The target is the anti-sigma factor antagonist from Eubacteriales.

Target sequence: MEHVISEYSKDTLTLRVRGEIDHHSAKEVREQADRAICLYRAKEVCLDLSKVEFMDSSGLGLILGRHAKAAELGGRLTVLNPSARVERILTLAGTERLIPIRREKGGEKPKAAKHISQKGRL

Starting binder: PSEEKVKKIIKKAKENLEENGVPKKTIDKVMEKFDEKELEKIVEQTNDEEKLMILFFLYFIKILSQ

All structures and binding effects described here come from computation, and none has been measured.

## Variant 1: F57E

Q: F57, in the binder's fourth helix, rests against the target's S57 and L60. Would F57E be predicted to mature affinity?

A: No, it sharply erodes predicted affinity, and the starting design remains the parent. The glutamate still reaches S57 and L60, while nearby binder contacts shift a little. The likely problem is that a charged carboxylate replaces an aromatic ring beside a leucine. It gives up water to sit there and gains no opposite charge in return.

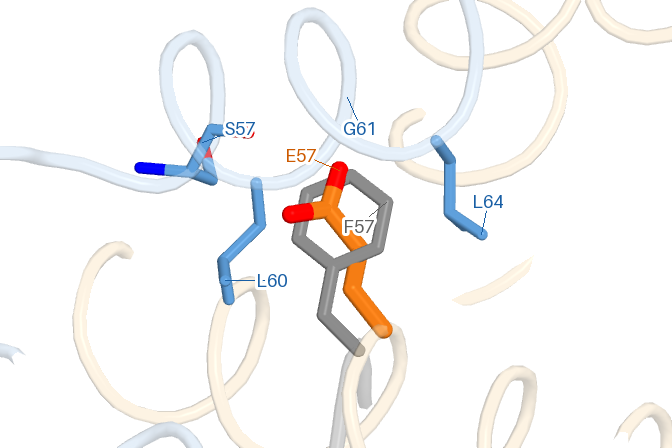
F57E beside target S57, L60, G61 and L64, with the old side chain in gray, the new one in orange and the target's residues in blue. Each close-up shows one of several predicted models, with close polar atoms joined by dashes; the description keeps to bonds found in a majority of the models.

## Variant 2: S65A

Q: Near the end of the same helix, binder S65 only grazes the target's A93, G94, T95 and L98. True or false: S65A would cost the binder some of its predicted binding.

A: False; predicted binding is retained at about the same level, and the parent stays. The alanine settles against target T95 and binder K62 reaches target A93, while binder L64 loses target L98. The serine hydroxyl seems to contribute little in this design.

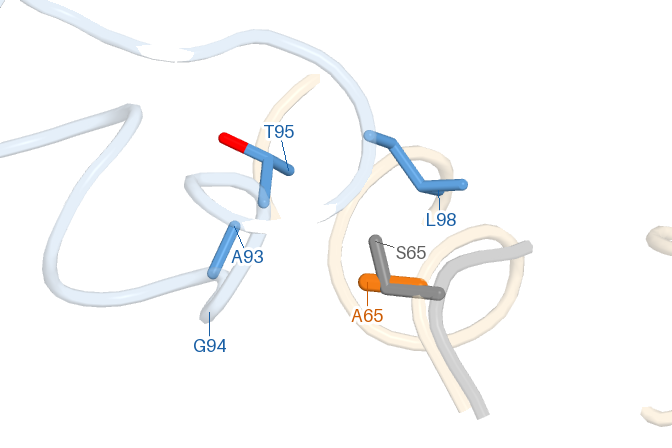
S65A with target A93, G94, T95 and L98.

## Variant 3: S65F

Q: S65F puts a large ring in place of that same lightly touching serine. What does it do to modelled binding?

A: It leaves modelled binding about unchanged, so the swap is not kept. The phenylalanine spreads across target L64, H67, T95, L98 and I99. Other binder residues pick up contacts too, although binder L64 again loses target L98. There is evidently room for a ring here, but covering more surface does not by itself bring a predicted gain.

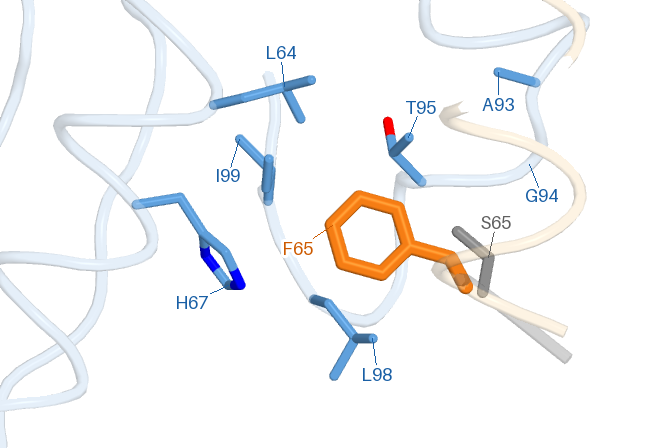
S65F among target L64, H67, A93, G94, T95, L98 and I99.

## Variant 4: I61H

Q: Binder I61, in the fourth helix, nestles among the target's L64, A93 and T95. In deciding which designs to keep, should we expect I61H to bind worse than the parent?

A: Yes, it is predicted to bind far worse, and it is dropped. The variant cannot be placed reliably on the target, so its new contacts are unknown. A flat, polar imidazole is plausibly a poor substitute for a branched hydrocarbon in this largely nonpolar spot.

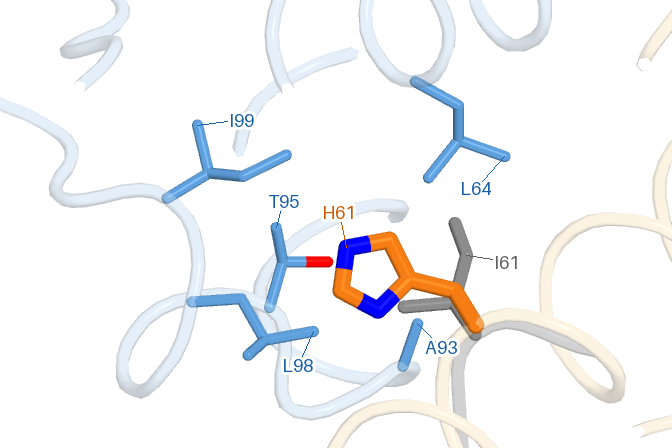
I61H laid onto the parent's pose, with target L64, A93, T95, L98 and I99.

## Variant 5: L64E

Q: The binder's L64, one turn further along, leans on the target's L98. Does L64E improve complementarity in the modelled interface?

A: No, predicted binding worsens greatly, and the parent stands. The glutamate forms a hydrogen bond to target H67 but gives up the contact with L98. The new polar bond apparently cannot replace the close fit of leucine against leucine.

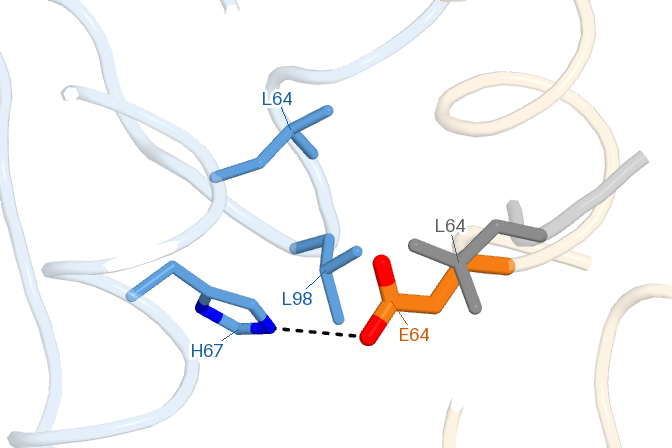
L64E near target L64, H67 and L98.

## Variant 6: P23G

Q: P23 lies in the loop after the binder's first helix and just brushes the target's A68. Is P23G likely to strengthen binding?

A: Yes, stronger binding is predicted, and this variant becomes the parent. The glycine makes no lasting contact with the target. The changes appear in the fourth helix, where binder F57 gains target G61 and binder L58 trades target A93 for L92. Proline restricts the backbone and glycine frees it, so a looser loop may let the binder seat itself better, though the contacts do not establish this.

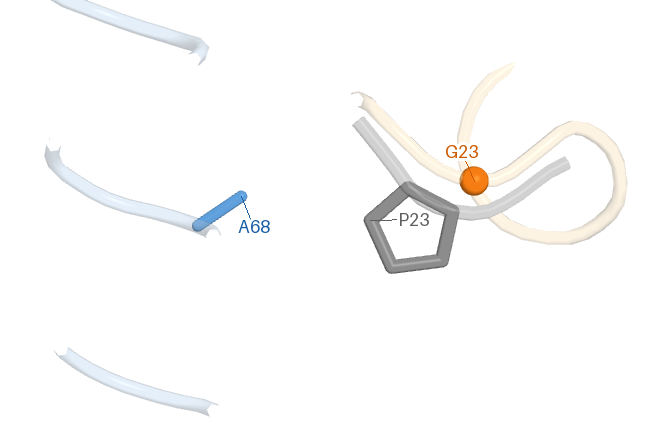
P23G next to target A68.

## Variant 7: I61H

Q: In the parent carrying P23G, binder I61 still sits against target L64, A93 and T95. Would I61H count as an affinity-maturing swap in this modelled background?

A: No, predicted affinity again falls steeply, and the swap is set aside. As before, no trustworthy bound arrangement emerges. Seeing the same result in both parents suggests that the mismatch is local, with histidine unsuited to this patch whichever residue the loop carries.

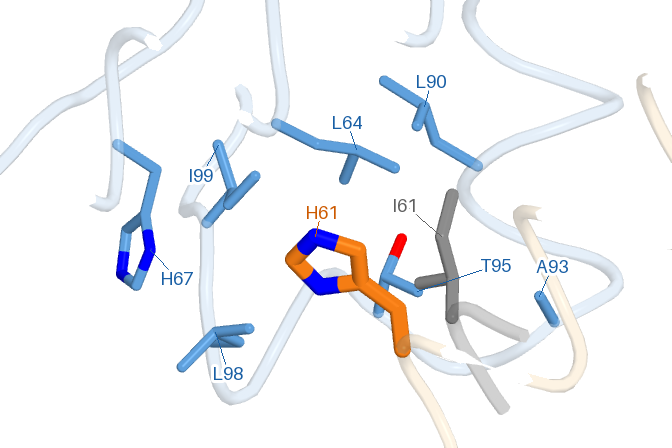
I61H with target L64, H67, L90, A93, T95, L98 and I99.

## Variant 8: G21W

Q: G21, in the same binder loop as G23, makes only glancing contact with the target's A68 and E72. True or false: G21W would be expected to cost some binding.

A: True, much of the predicted binding is lost, and the parent is unchanged. The variant's position on the target is too uncertain for contacts to be read. Glycine can adopt backbone angles that are unfavorable for other residues, so tryptophan may distort the turn, or its bulk may simply find no room.

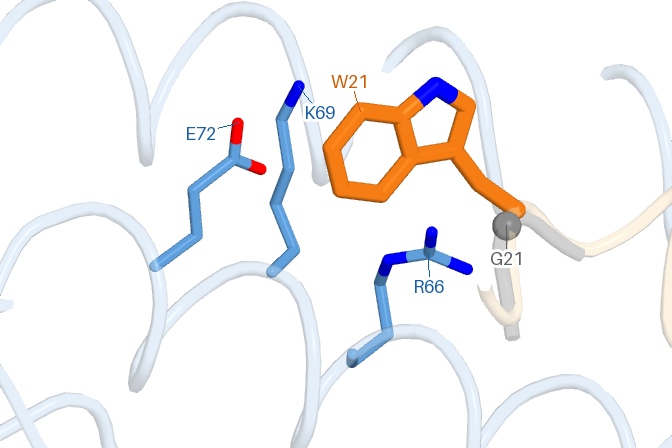
G21W near target R66, K69 and E72.

## Variant 9: I54V

Q: In this parent, binder I54 of the fourth helix touches target L60, I89 and the last residue of the target's tail, L122. What does I54V do to computed binding?

A: It badly impairs computed binding, so isoleucine stays. The valine touches target S57 and L60 but no longer reaches I89 or L122. Binder F57 also loses target G61, and binder D48 and E50 lose the tail residues K119 and G120. Valine is just one carbon smaller, which suggests that this position needs reach as well as a nonpolar surface.

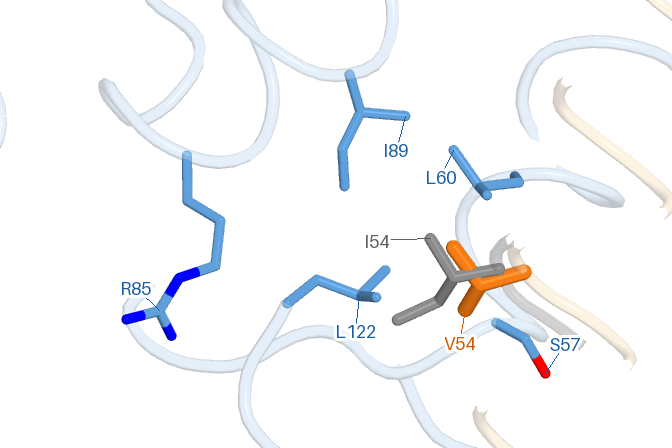
I54V with target S57, L60, R85, I89 and L122.

## Variant 10: I61L

Q: I61L puts an isomer in place of the binder isoleucine that meets target L64, A93 and T95. Should this variant be expected to bind worse than the parent?

A: No, it is predicted to bind about as well, and the parent is retained. The leucine holds on to target L64 alone, while binder L58 picks up A93. Binder L17, D48 and I54 lose target L64, K119 and I89, respectively. Set beside the histidine results, this suggests that aliphatic character matters more at position 61 than exact branching.

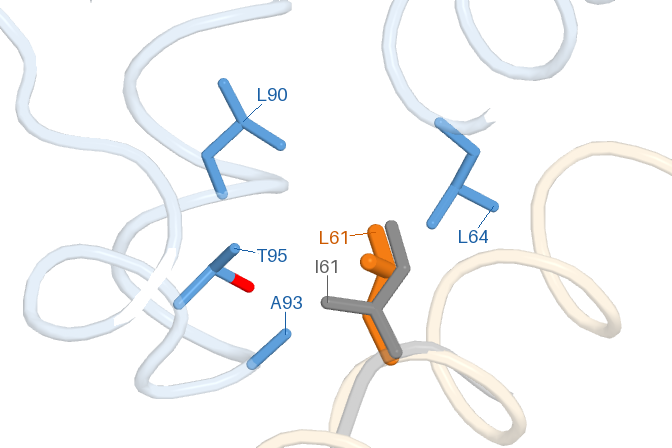
I61L among target L64, L90, A93 and T95.

## Variant 11: F60D

Q: Binder F60, also in the fourth helix, lies against the target's L64. Does F60D make the modelled interface more complementary?

A: No, predicted binding becomes much worse, and the swap is discarded. No dependable pose is found for this variant. A short, charged aspartate probably cannot cover the target's leucine as the ring does. It is also a poor helix former and may unsettle the binder itself.

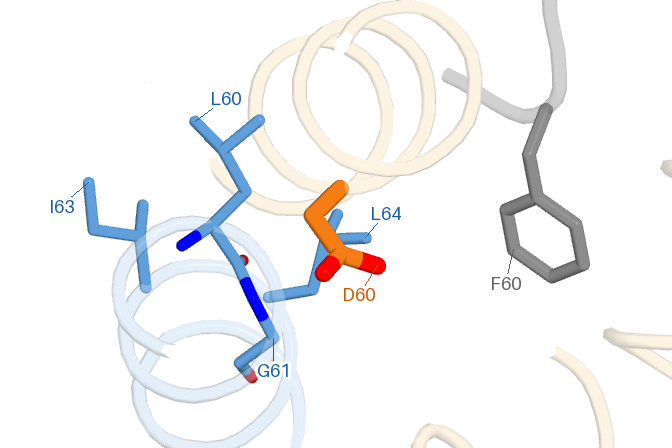
F60D laid onto the parent's pose, with target L60, G61, I63 and L64.

## Variant 12: M53R

Q: M53, in the binder's fourth helix, only skims the target's S57. Is M53R likely to strengthen binding?

A: No, it is predicted to weaken binding greatly, and the parent stays. The arginine makes a hydrogen bond to target S57, and binder L58 gains target A93, so the contacts do not explain the drop. One possibility is that methionine supports the binder's own packing in a way that a charged side chain cannot.

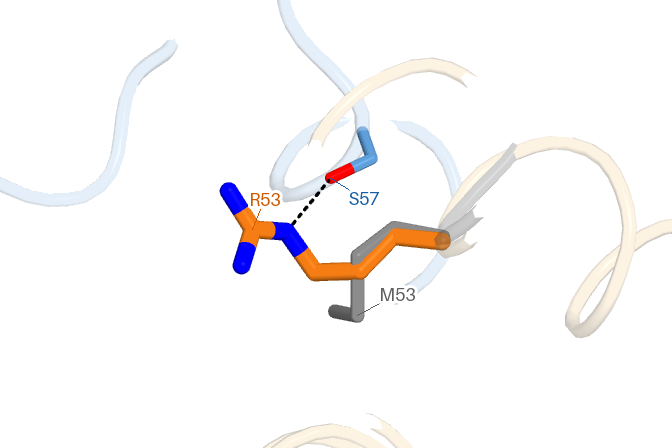
M53R beside target S57.

## Variant 13: L64F

Q: L64F places an aromatic ring where the binder's leucine meets target L98. Would it be predicted to mature affinity?

A: No, it erodes predicted affinity by a large margin and is not carried forward. The ring still touches L98, but at the other end of the helix, binder D48, E50 and I54 lose target K119, G120 and I89. The extra bulk may shift how the helix lies. Since glutamate also fares badly here, the position seems to call for leucine's size and shape as well as its nonpolar character.

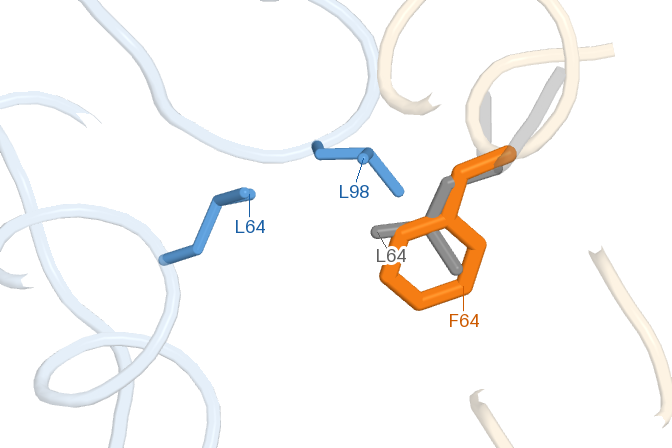
L64F with target L64 and L98.

## Variant 14: S65A

Q: With P23G in place, binder S65 still has only faint contact with target A93, G94, T95 and L98. True or false: S65A would cost this parent some predicted binding.

A: True, predicted binding is lost, and the serine is kept. The alanine again meets target T95, and binder L58 gains target A93, while binder D48, E50 and I54 lose target K119, G120 and I89. The same swap is neutral in the starting design and makes the same local contact there. The difference may therefore lie in how the whole binder sits in each background.

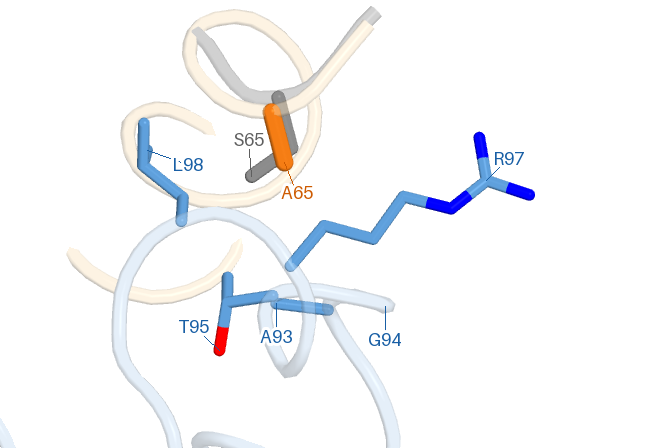
S65A with target A93, G94, T95, R97 and L98.

## Variant 15: L58K

Q: Binder L58, midway along the fourth helix, contacts the target's L92 in the current parent. What does L58K do to predicted binding?

A: It enhances predicted binding, and the variant, which carries P23G + L58K, becomes the parent. The lysine lies against target A93. Binder I54 leaves target L60 and gains L92 and A93, and binder N20 gains target L62. Binder D48 and E50 lose their contacts with the target's tail, which suggests that these are dispensable. Lysine's hydrocarbon stem can cover a nonpolar surface while its charged tip stays in water, and that may allow I54 to settle more favorably.

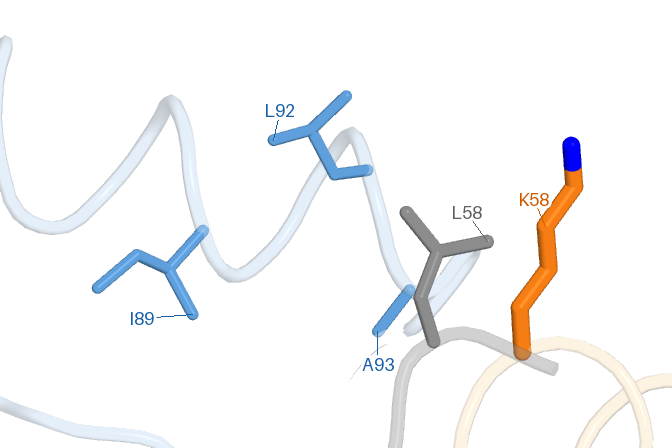
L58K with target I89, L92 and A93.

## Variant 16: S65A

Q: In the parent carrying P23G + L58K, binder S65 rests against target R97 and L98. Should we expect the S65A variant to bind worse than this parent?

A: No, it should bind about the same by prediction, and the swap is not adopted. Alanine keeps contact with R97 and L98, and nothing changes elsewhere. The hydroxyl appears unnecessary in this arrangement, although removing it brings no predicted benefit in any of the backgrounds tried.

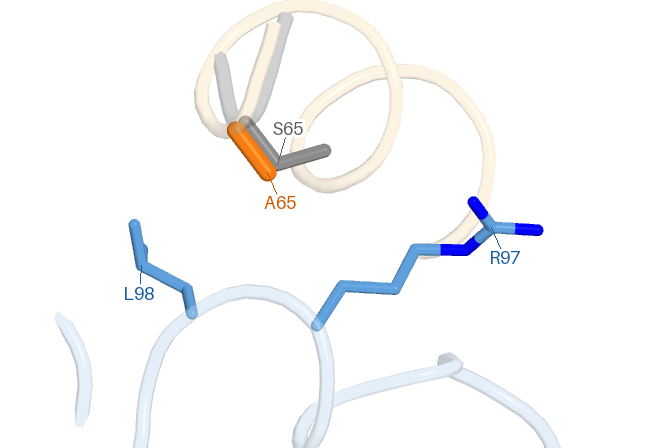
S65A beside target R97 and L98.

## Variant 17: E19D

Q: E19, in the binder's first helix, is joined to the target's R30 by a backbone hydrogen bond. Does E19D improve complementarity in the model?

A: No, predicted binding is essentially unchanged, and the parent stays. The shorter aspartate preserves both the negative charge and the hydrogen bond to R30. A bond made through the backbone probably depends little on side-chain length.

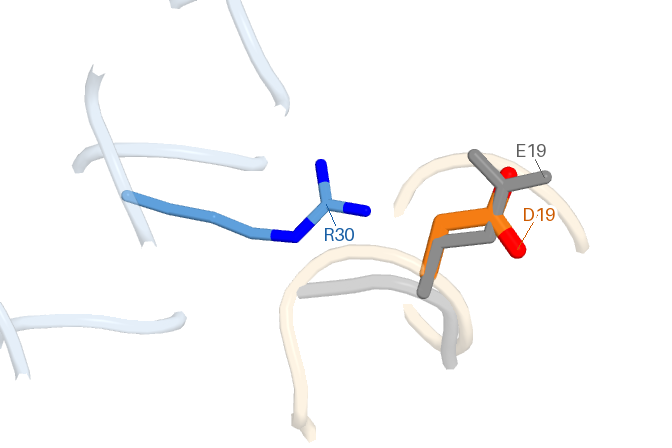
E19D next to target R30.

## The final design

The best design overall is P23G + L58K. It is predicted to bind far better than the starting design, and its interface is modelled with confidence.

Final binder: PSEEKVKKIIKKAKENLEENGVGKKTIDKVMEKFDEKELEKIVEQTNDEEKLMILFFKYFIKILSQ

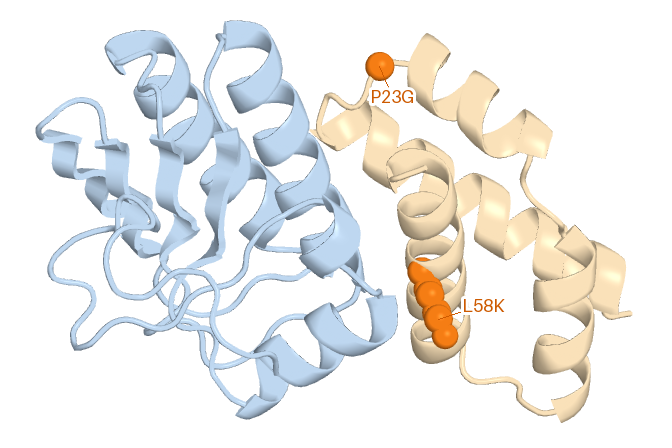
The whole final complex, with the target in pale blue, the binder in pale orange and the side chains that differ from the start as orange spheres.

## What this target wants

The predictions favor a binder that lays a largely nonpolar helix face across the target's L60, G61, L64, I89, L92, A93, T95 and L98. Binder positions 54, 57, 61 and 64 carry this face. They favor isoleucine at 54, phenylalanine at 57, isoleucine or leucine at 61, and leucine at 64. Behind them, F60 and M53 are worth keeping even though neither is a main contact in the final model.

Around that core, the predictions favor lysine over leucine at binder position 58 and glycine over proline at 23, with G21 left in place. Position 19 accepts either acidic residue. Position 65 is fairly tolerant, but neither alanine nor phenylalanine improves on serine. In the final model, binder L17 and V22 help cover target L64, and binder E19, N20 and E50 form hydrogen bonds with target R30, R66 and S57, respectively. Of these supporting residues, only E19 is varied here.

The predictions disfavor acidic residues at binder positions 57, 60 and 64, arginine at 53, histidine at 61, a smaller valine at 54, and bulky rings at 21 or 64. They also warn against judging a swap by its new contacts alone, since an added hydrogen bond or a wider footprint need not improve modelled binding.